Side-chain replacements in a minibinder directed at a Pseudoclavibacter peroxiredoxin

The target was the Pseudoclavibacter peroxiredoxin (alkyl hydroperoxide reductase subunit C).

Target sequence: MSEFAPPLESISLVDHRGGMRVVAGPAASARLLVFVPGAFTPVCADEVRELVELVDSARNTGRSSALAPGFEVFVVATDSAATLRAWLHDLGADGVLTGCSDFWPHGRAARAYGAFDEGSGAATRRTFLLRADGSYRLVASAHPGEARVRADHAAALHLLAEGL

Starting minibinder sequence: SKAEIRKEVIELLASDMDPEIIEKRFKKLLKKYNPEDRKESKFLYGKMLNFVEMLKQEQPDLSEEEVREKLKKYLEEILKKYKIL

Predicted starting complex, target first:
Amino acid sequence: MSEFAPPLESISLVDHRGGMRVVAGPAASARLLVFVPGAFTPVCADEVRELVELVDSARNTGRSSALAPGFEVFVVATDSAATLRAWLHDLGADGVLTGCSDFWPHGRAARAYGAFDEGSGAATRRTFLLRADGSYRLVASAHPGEARVRADHAAALHLLAEGL
Amino acid sequence: SKAEIRKEVIELLASDMDPEIIEKRFKKLLKKYNPEDRKESKFLYGKMLNFVEMLKQEQPDLSEEEVREKLKKYLEEILKKYKIL
């Protein structure tokens, strides 16, 4: 198991509902940060549908104790917040996942995590597990055009459900 | 034909600057198309939303007509790249 890296400098992004989410640095809860190349593309859509299933499962089979903090799952892309809202609504994911817009400045969060591709101008398929203090670890990645492995996301969500 | 569908979608997406009006028209239009053409059309819809946001940030003084003309040209060009993404 890789060790957690120290927190990055704090970054907040606008989410698909018009709120703000801390995607780098300390926050109230642990988070899964899922970078995707773009909304309304086939592989990304398949991965988001899979994530919804996995998140529902993790929350139903993980801790139910009121003493443990919840966790959040962020889908991060260089699309506008309006685009992410439309996309997540289209997929039935808007009540389960939070879309975070890395649109302006373009790719600033992806760049900070080493998850930005200059050639395409889009985020790469990297998934990070974040503790509340902002320390983070890469837990899944995939080559362009390929989905991340389901088991990697499931394992990360299981850790989050247990209180990381 | 595919060309006719693409032209119809682009014309609709650039038909008005009110996002609620466009969303309603777009949902109605999609009902006419098979699943693959719906996917391509939704890709264009997402690109339209991104492009309009970019113009608001970089060129806020453009008239509505100028925005619509730039949007049409953009959507025609980005469609060539759909299968690459």

All structures and binding outcomes described here are computational predictions, and none was measured.

1. G46S scored below the starting design. In the binder's third helix, Gly46 had formed a backbone hydrogen bond with target Thr83, whereas the serine variant could not be placed reliably on the target. Glycine lets a helix lie very close to another surface, and even a small side chain may have disturbed that approach.

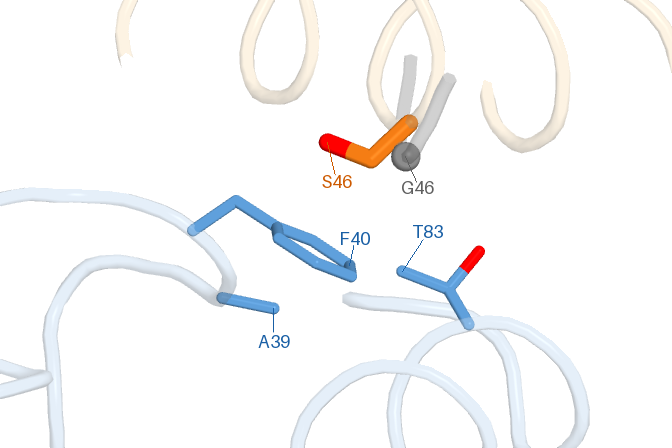
G46S near target Ala39, Phe40 and Thr83, with the old side chain in gray, the new one in orange and target residues in blue. The close-ups each come from a single predicted structure, whose polar contacts are dashed; only those that persist from model to model count as bonds in the text.

2. F43M fell far below the starting design, which remained the running best. Binder Phe43, also in the third helix, had only grazed target Phe40, yet with methionine the binding arrangement became uncertain. So light a contact hardly explains the loss, although a rigid aromatic ring may have supported the local structure better than a flexible chain.

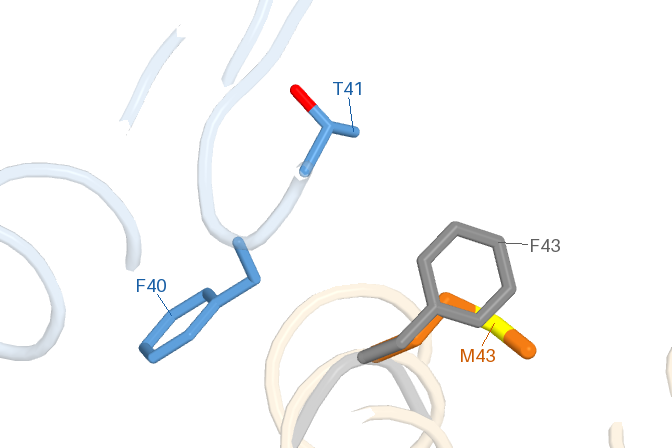
F43M beside target Phe40 and Thr41.

3. Y45A+G46L also scored far below the running best. Binder Tyr45 had rested against target Ala86, next to the backbone bond from binder Gly46 to target Thr83, and no dependable complex was predicted after the change. Removing a ring could have cost contact area and adding leucine could have caused crowding, but the two effects were not separable.

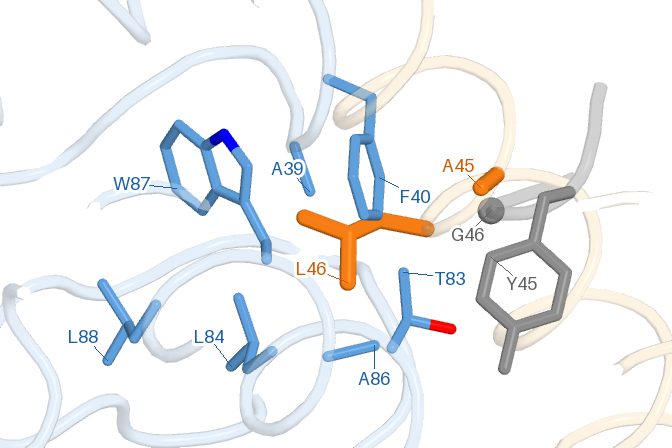
Y45A+G46L laid onto the earlier design's pose, with target Ala39, Phe40, Thr83, Ala86 and Trp87 among the residues drawn.

4. With N50S, the design dropped far below the running best. Asn50, in the binder's third helix, had hydrogen-bonded to target Asp79, Ser80 and Thr83 and to the Ser80 backbone, while lying against target Phe103. The variant's position on the target was unresolved. Serine is polar but shorter, and probably could not replace an amide that donates and accepts hydrogen bonds in several directions.

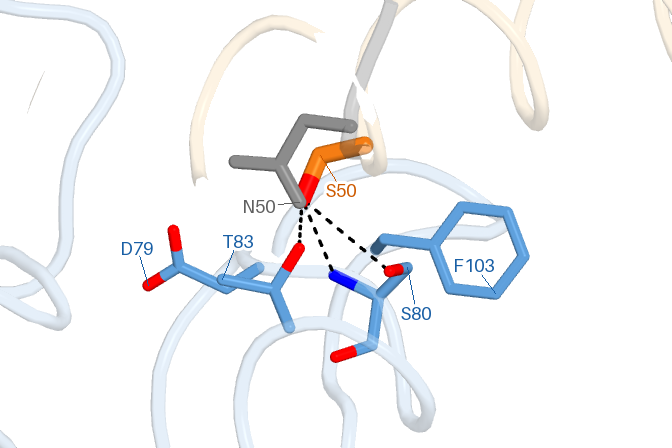
N50S with target Asp79, Ser80, Thr83 and Phe103.

5. Q57I+L85F scored far above the starting design and became the running best. In the binder's third helix, Gln57 had only brushed target Trp104, whereas Ile57 sat against both target Phe103 and Trp104. At the binder's C-terminus, Leu85 had lacked a consistent contact, but Phe85 met target Pro42. Branched hydrocarbon suits aromatic faces, and aromatic rings pair well with proline, so either replacement could have contributed. Both were carried forward.

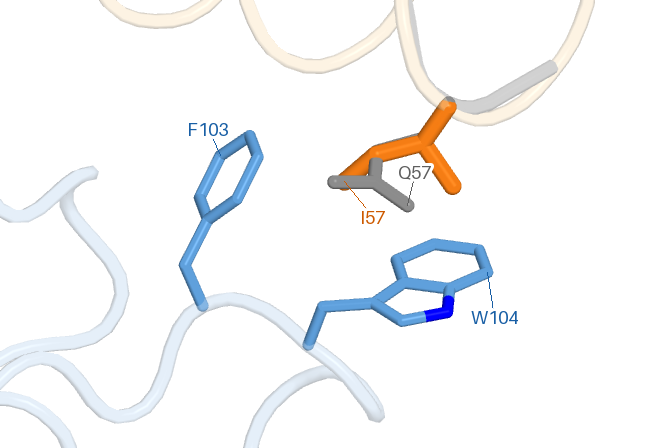
Q57I beside target Phe103 and Trp104.

6. L49K+M54Q came out far below the new running best. Binder Leu49 had lain against target Thr83 and binder Met54 against target Phe103, but the variant had no well-defined binding arrangement. Both replacements put polar groups where nonpolar side chains had covered the target. The cost of shielding a charge or an amide from water may explain the result, though neither was tested alone.

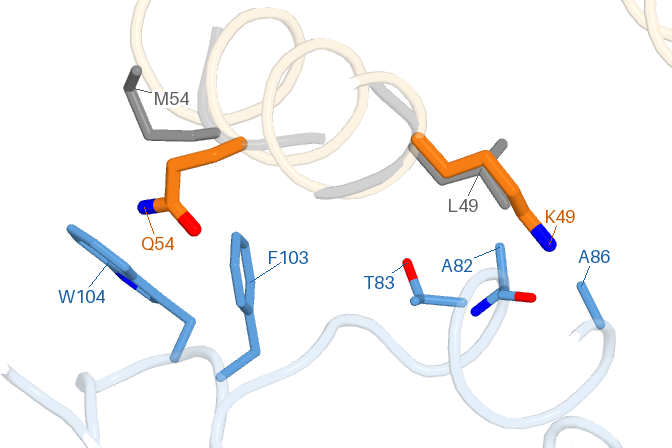
L49K+M54Q laid onto the earlier design's pose, with target Ala82, Thr83, Ala86, Phe103 and Trp104.

7. K42Y scored far below the running best. Lys42, in the binder's third helix, had formed a salt bridge with target Asp90 while resting against target Phe40. With tyrosine, the complex could not be modelled with confidence. Lysine offers both a hydrocarbon stem for the ring and a positive tip for the carboxylate, and a neutral aromatic residue presumably could not serve both purposes.

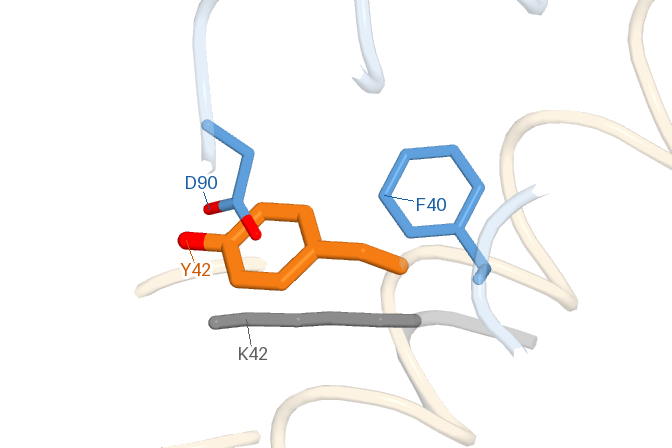
K42Y laid onto the earlier design's pose, with target Phe40 and Asp90.

8. The pair N50L+I84Y landed far below the running best and gave no trustworthy placement. Binder Asn50 had bonded to target Asp79, Thr83 and the Ser80 backbone, while Ile84, in the binder's terminal loop, had touched target Pro42. Leucine is close to asparagine in size, but its side chain cannot form hydrogen bonds. This was a plausible cause, given the result with N50S, and the effect of the tyrosine remained unknown.

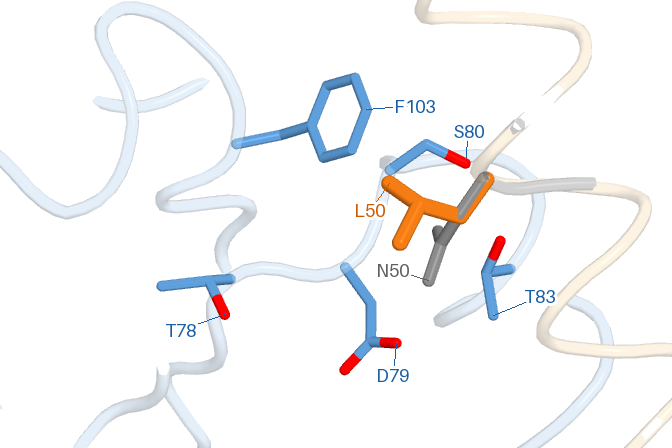
N50L laid onto the earlier design's pose, with target Thr78, Asp79, Ser80, Thr83 and Phe103.

9. E11D scored far below the running best. Glu11, in the binder's first helix, had made no persistent contact with the target, yet the aspartate variant lost its clear placement. The contacts did not explain this. Aspartate keeps the charge but is shorter and less favorable in helices, so an effect on the binder's own fold was possible.

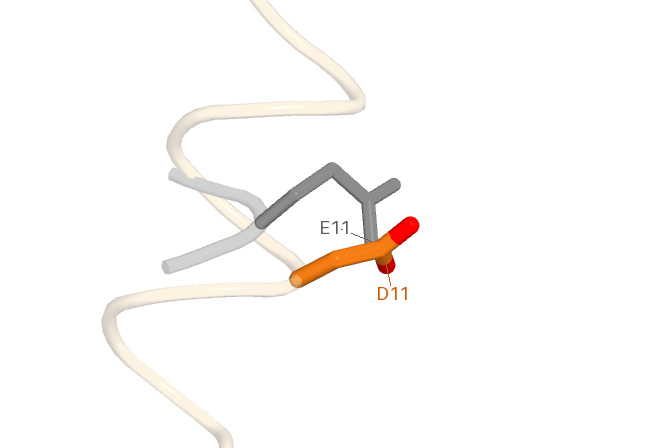
E11D, with no target residue close enough to be drawn.

10. F43L+N50F likewise finished far below the running best. Binder Phe43 had by now settled against target Thr41, and binder Asn50 still held its bonds to target Asp79, Ser80 and Thr83. No reliable complex emerged for the variant. It removed the ring at one position and put a bulky nonpolar group into the polar site at the other, and earlier single replacements suggested that either could have been costly.

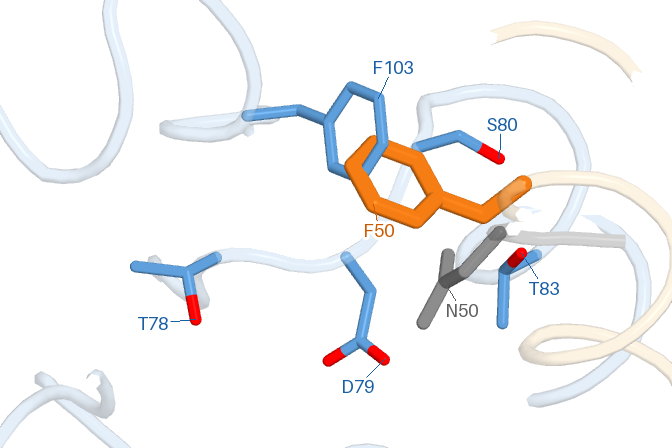
N50F laid onto the earlier design's pose, with target Thr78, Asp79, Ser80, Thr83 and Phe103.

11. V67K scored above the running best and was carried forward with Q57I+L85F. Neither valine nor lysine at this position in the binder's fourth helix contacted the target consistently, and the contact between binder Phe85 and target Pro42 actually disappeared. The interface therefore did not account for the gain. Lysine favors helices more than valine does and is well suited to water, which may have helped indirectly.

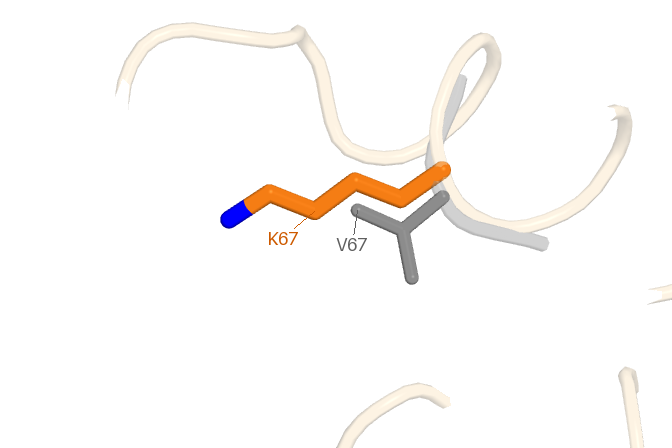
V67K, with no target residue near enough to be shown.

12. L71I scored about level with the running best and was not kept. Both the leucine and the isoleucine, in the binder's fourth helix, lacked any lasting contact with the target. Elsewhere, binder Glu58 lost its contact with target Trp104 at no evident cost. The exchange preserved size and hydrophobicity, which may be why it was tolerated.

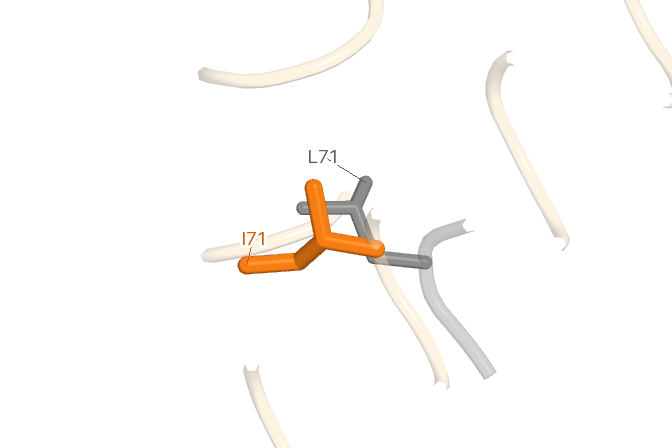
L71I, with no target residue within drawing range.

13. G46S+M54Y came in below the running best. Binder Gly46 had only skimmed target Phe40 and Thr83 in that design, and Ser46 made firmer contact with Phe40. However, binder Tyr54 scarcely reached target Phe103, against which Met54 had fitted. Target Thr41 also lost its contact with binder Phe43, and target Thr83 its hydrogen bond with the backbone of binder Asn50. The larger side chains may have shifted the helix, so that one new contact came at the expense of others.

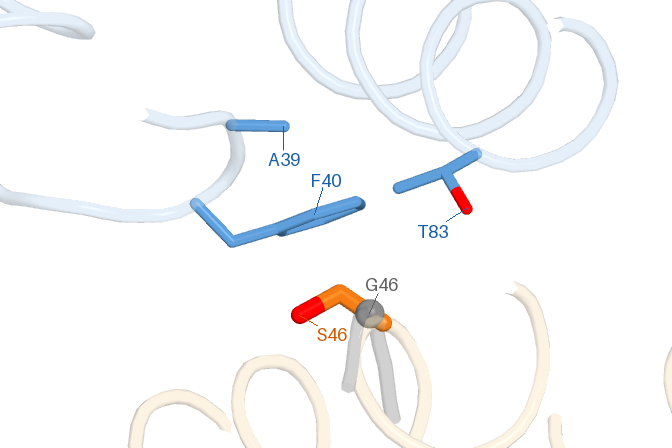
G46S with target Ala39, Phe40 and Thr83.

14. P19E put the design far below the running best. Pro19, in the binder's second helix, had no regular partner on the target, so no lost contact explained why the variant's placement became doubtful. Proline restricts the backbone and often helps to start a helix. Glutamate may have loosened that geometry or introduced an unfavorable charge.

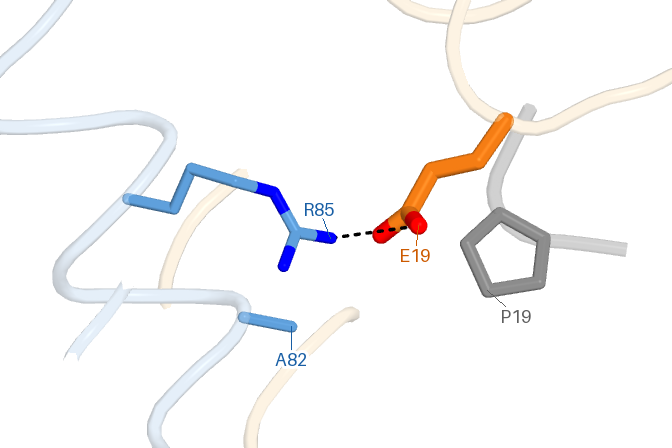
P19E with target Ala82 and Arg85.

15. N50H+E53S scored far below the running best, and its binding arrangement was left undetermined. Binder Asn50 had bonded to target Asp79, Ser80 and Thr83, while Glu53, a helical turn further along the binder, had lain across target Ser80 and Phe103. Histidine can form hydrogen bonds, but its larger ring may not have matched the amide's geometry. Serine probably covered less surface than glutamate, and the loss could not be assigned to either alone.

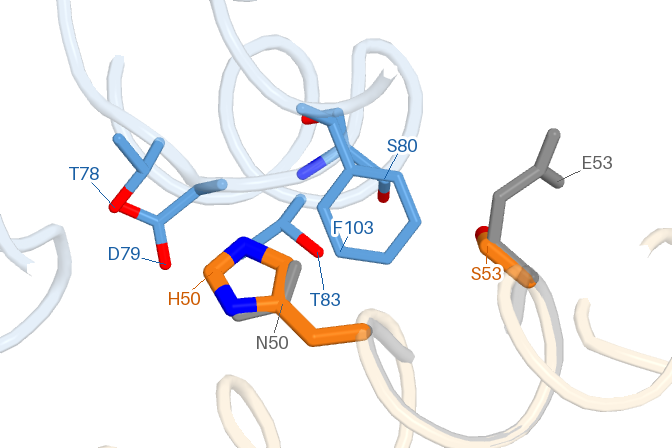
N50H+E53S laid onto the earlier design's pose, with target Thr78, Asp79, Ser80, Thr83 and Phe103.

16. Y45F+G46S ended far below the running best. Binder Tyr45 had contacted target Ala86, and binder Gly46 had lightly touched target Phe40 and Thr83, but the variant could not be positioned with any certainty. The drop was larger than in the other variants containing Ser46. This hinted at a role for the tyrosine hydroxyl, although Y45F was never tested alone.

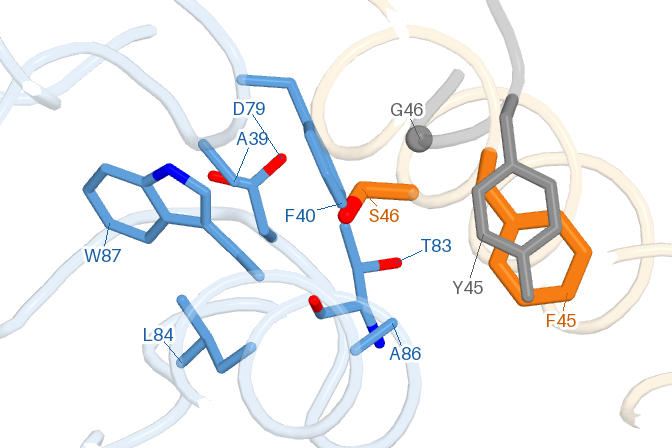
Y45F+G46S laid onto the earlier design's pose, with target residues including Phe40, Asp79, Thr83, Ala86 and Trp87.

17. F43W scored above the running best and replaced it. Binder Phe43 had rested against target Thr41, whereas Trp43 lay against target Phe40. The backbone hydrogen bond from binder Gly46 to target Thr83 returned, as did the contacts of binder Ile84 and Phe85 with target Pro42. The broader ring may have seated the binder more favorably, consistent with the poor results of both variants that lacked an aromatic residue here.

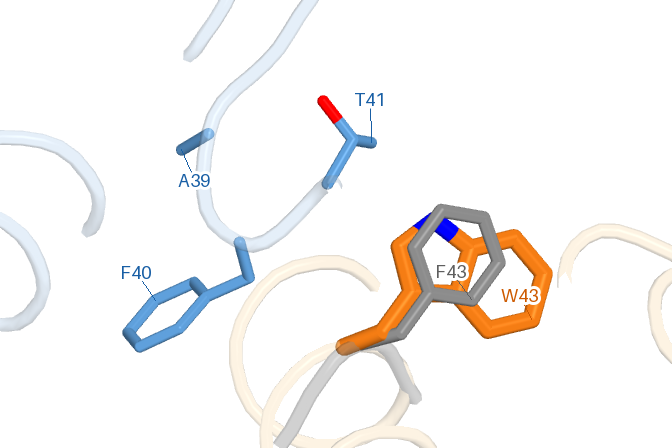
F43W with target Ala39, Phe40 and Thr41.

The best design overall carried F43W+Q57I+V67K+L85F. It scored far above the starting design, and its interface was predicted with confidence.

Final sequence: SKAEIRKEVIELLASDMDPEIIEKRFKKLLKKYNPEDRKESKWLYGKMLNFVEMLKIEQPDLSEEEKREKLKKYLEEILKKYKIF

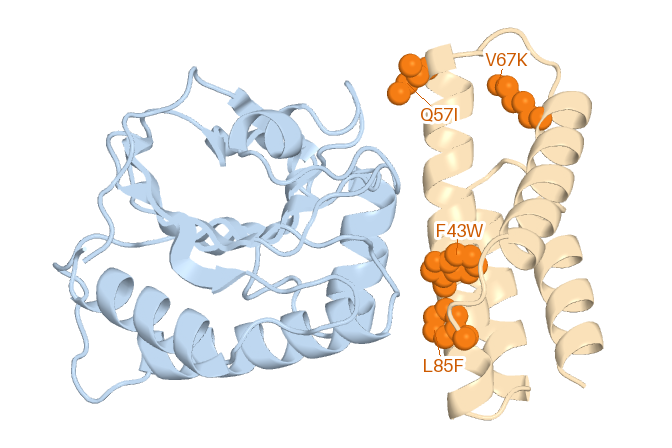
The final complex, with the target in pale blue, the binder in pale orange and side chains that differ from the start as orange spheres.

Against this target, the predictions favored an interface carried by the binder's third helix, with a polar center and largely nonpolar flanks. At the center, they favored asparagine at binder position 50, bonding to target Asp79, Ser80 and Thr83. Glycine at position 46 let the backbone reach target Thr83, with Leu49 of the binder alongside. On one flank, lysine at binder position 42 paired with target Asp90, and a large aromatic residue at position 43, preferably tryptophan, met target Phe40.

On the other flank, the favored design covered target Phe103 and Trp104 with binder Glu53, Met54, Ile57 and Glu58, while binder Ile84 and Phe85 lay against target Pro42. Support for the individual choices here was weaker, since they were changed only in pairs or not at all. Away from the interface, Lys67 was preferred in the binder, and Glu11 and Pro19 were best retained, for reasons the contacts did not reveal.

The predictions argued against replacing binder Asn50, adding a side chain at position 46, or giving up the positive charge at 42 or the aromatic ring at 43. Less directly, they also disfavored putting polar residues at binder positions 49 and 54 together, or altering Tyr45.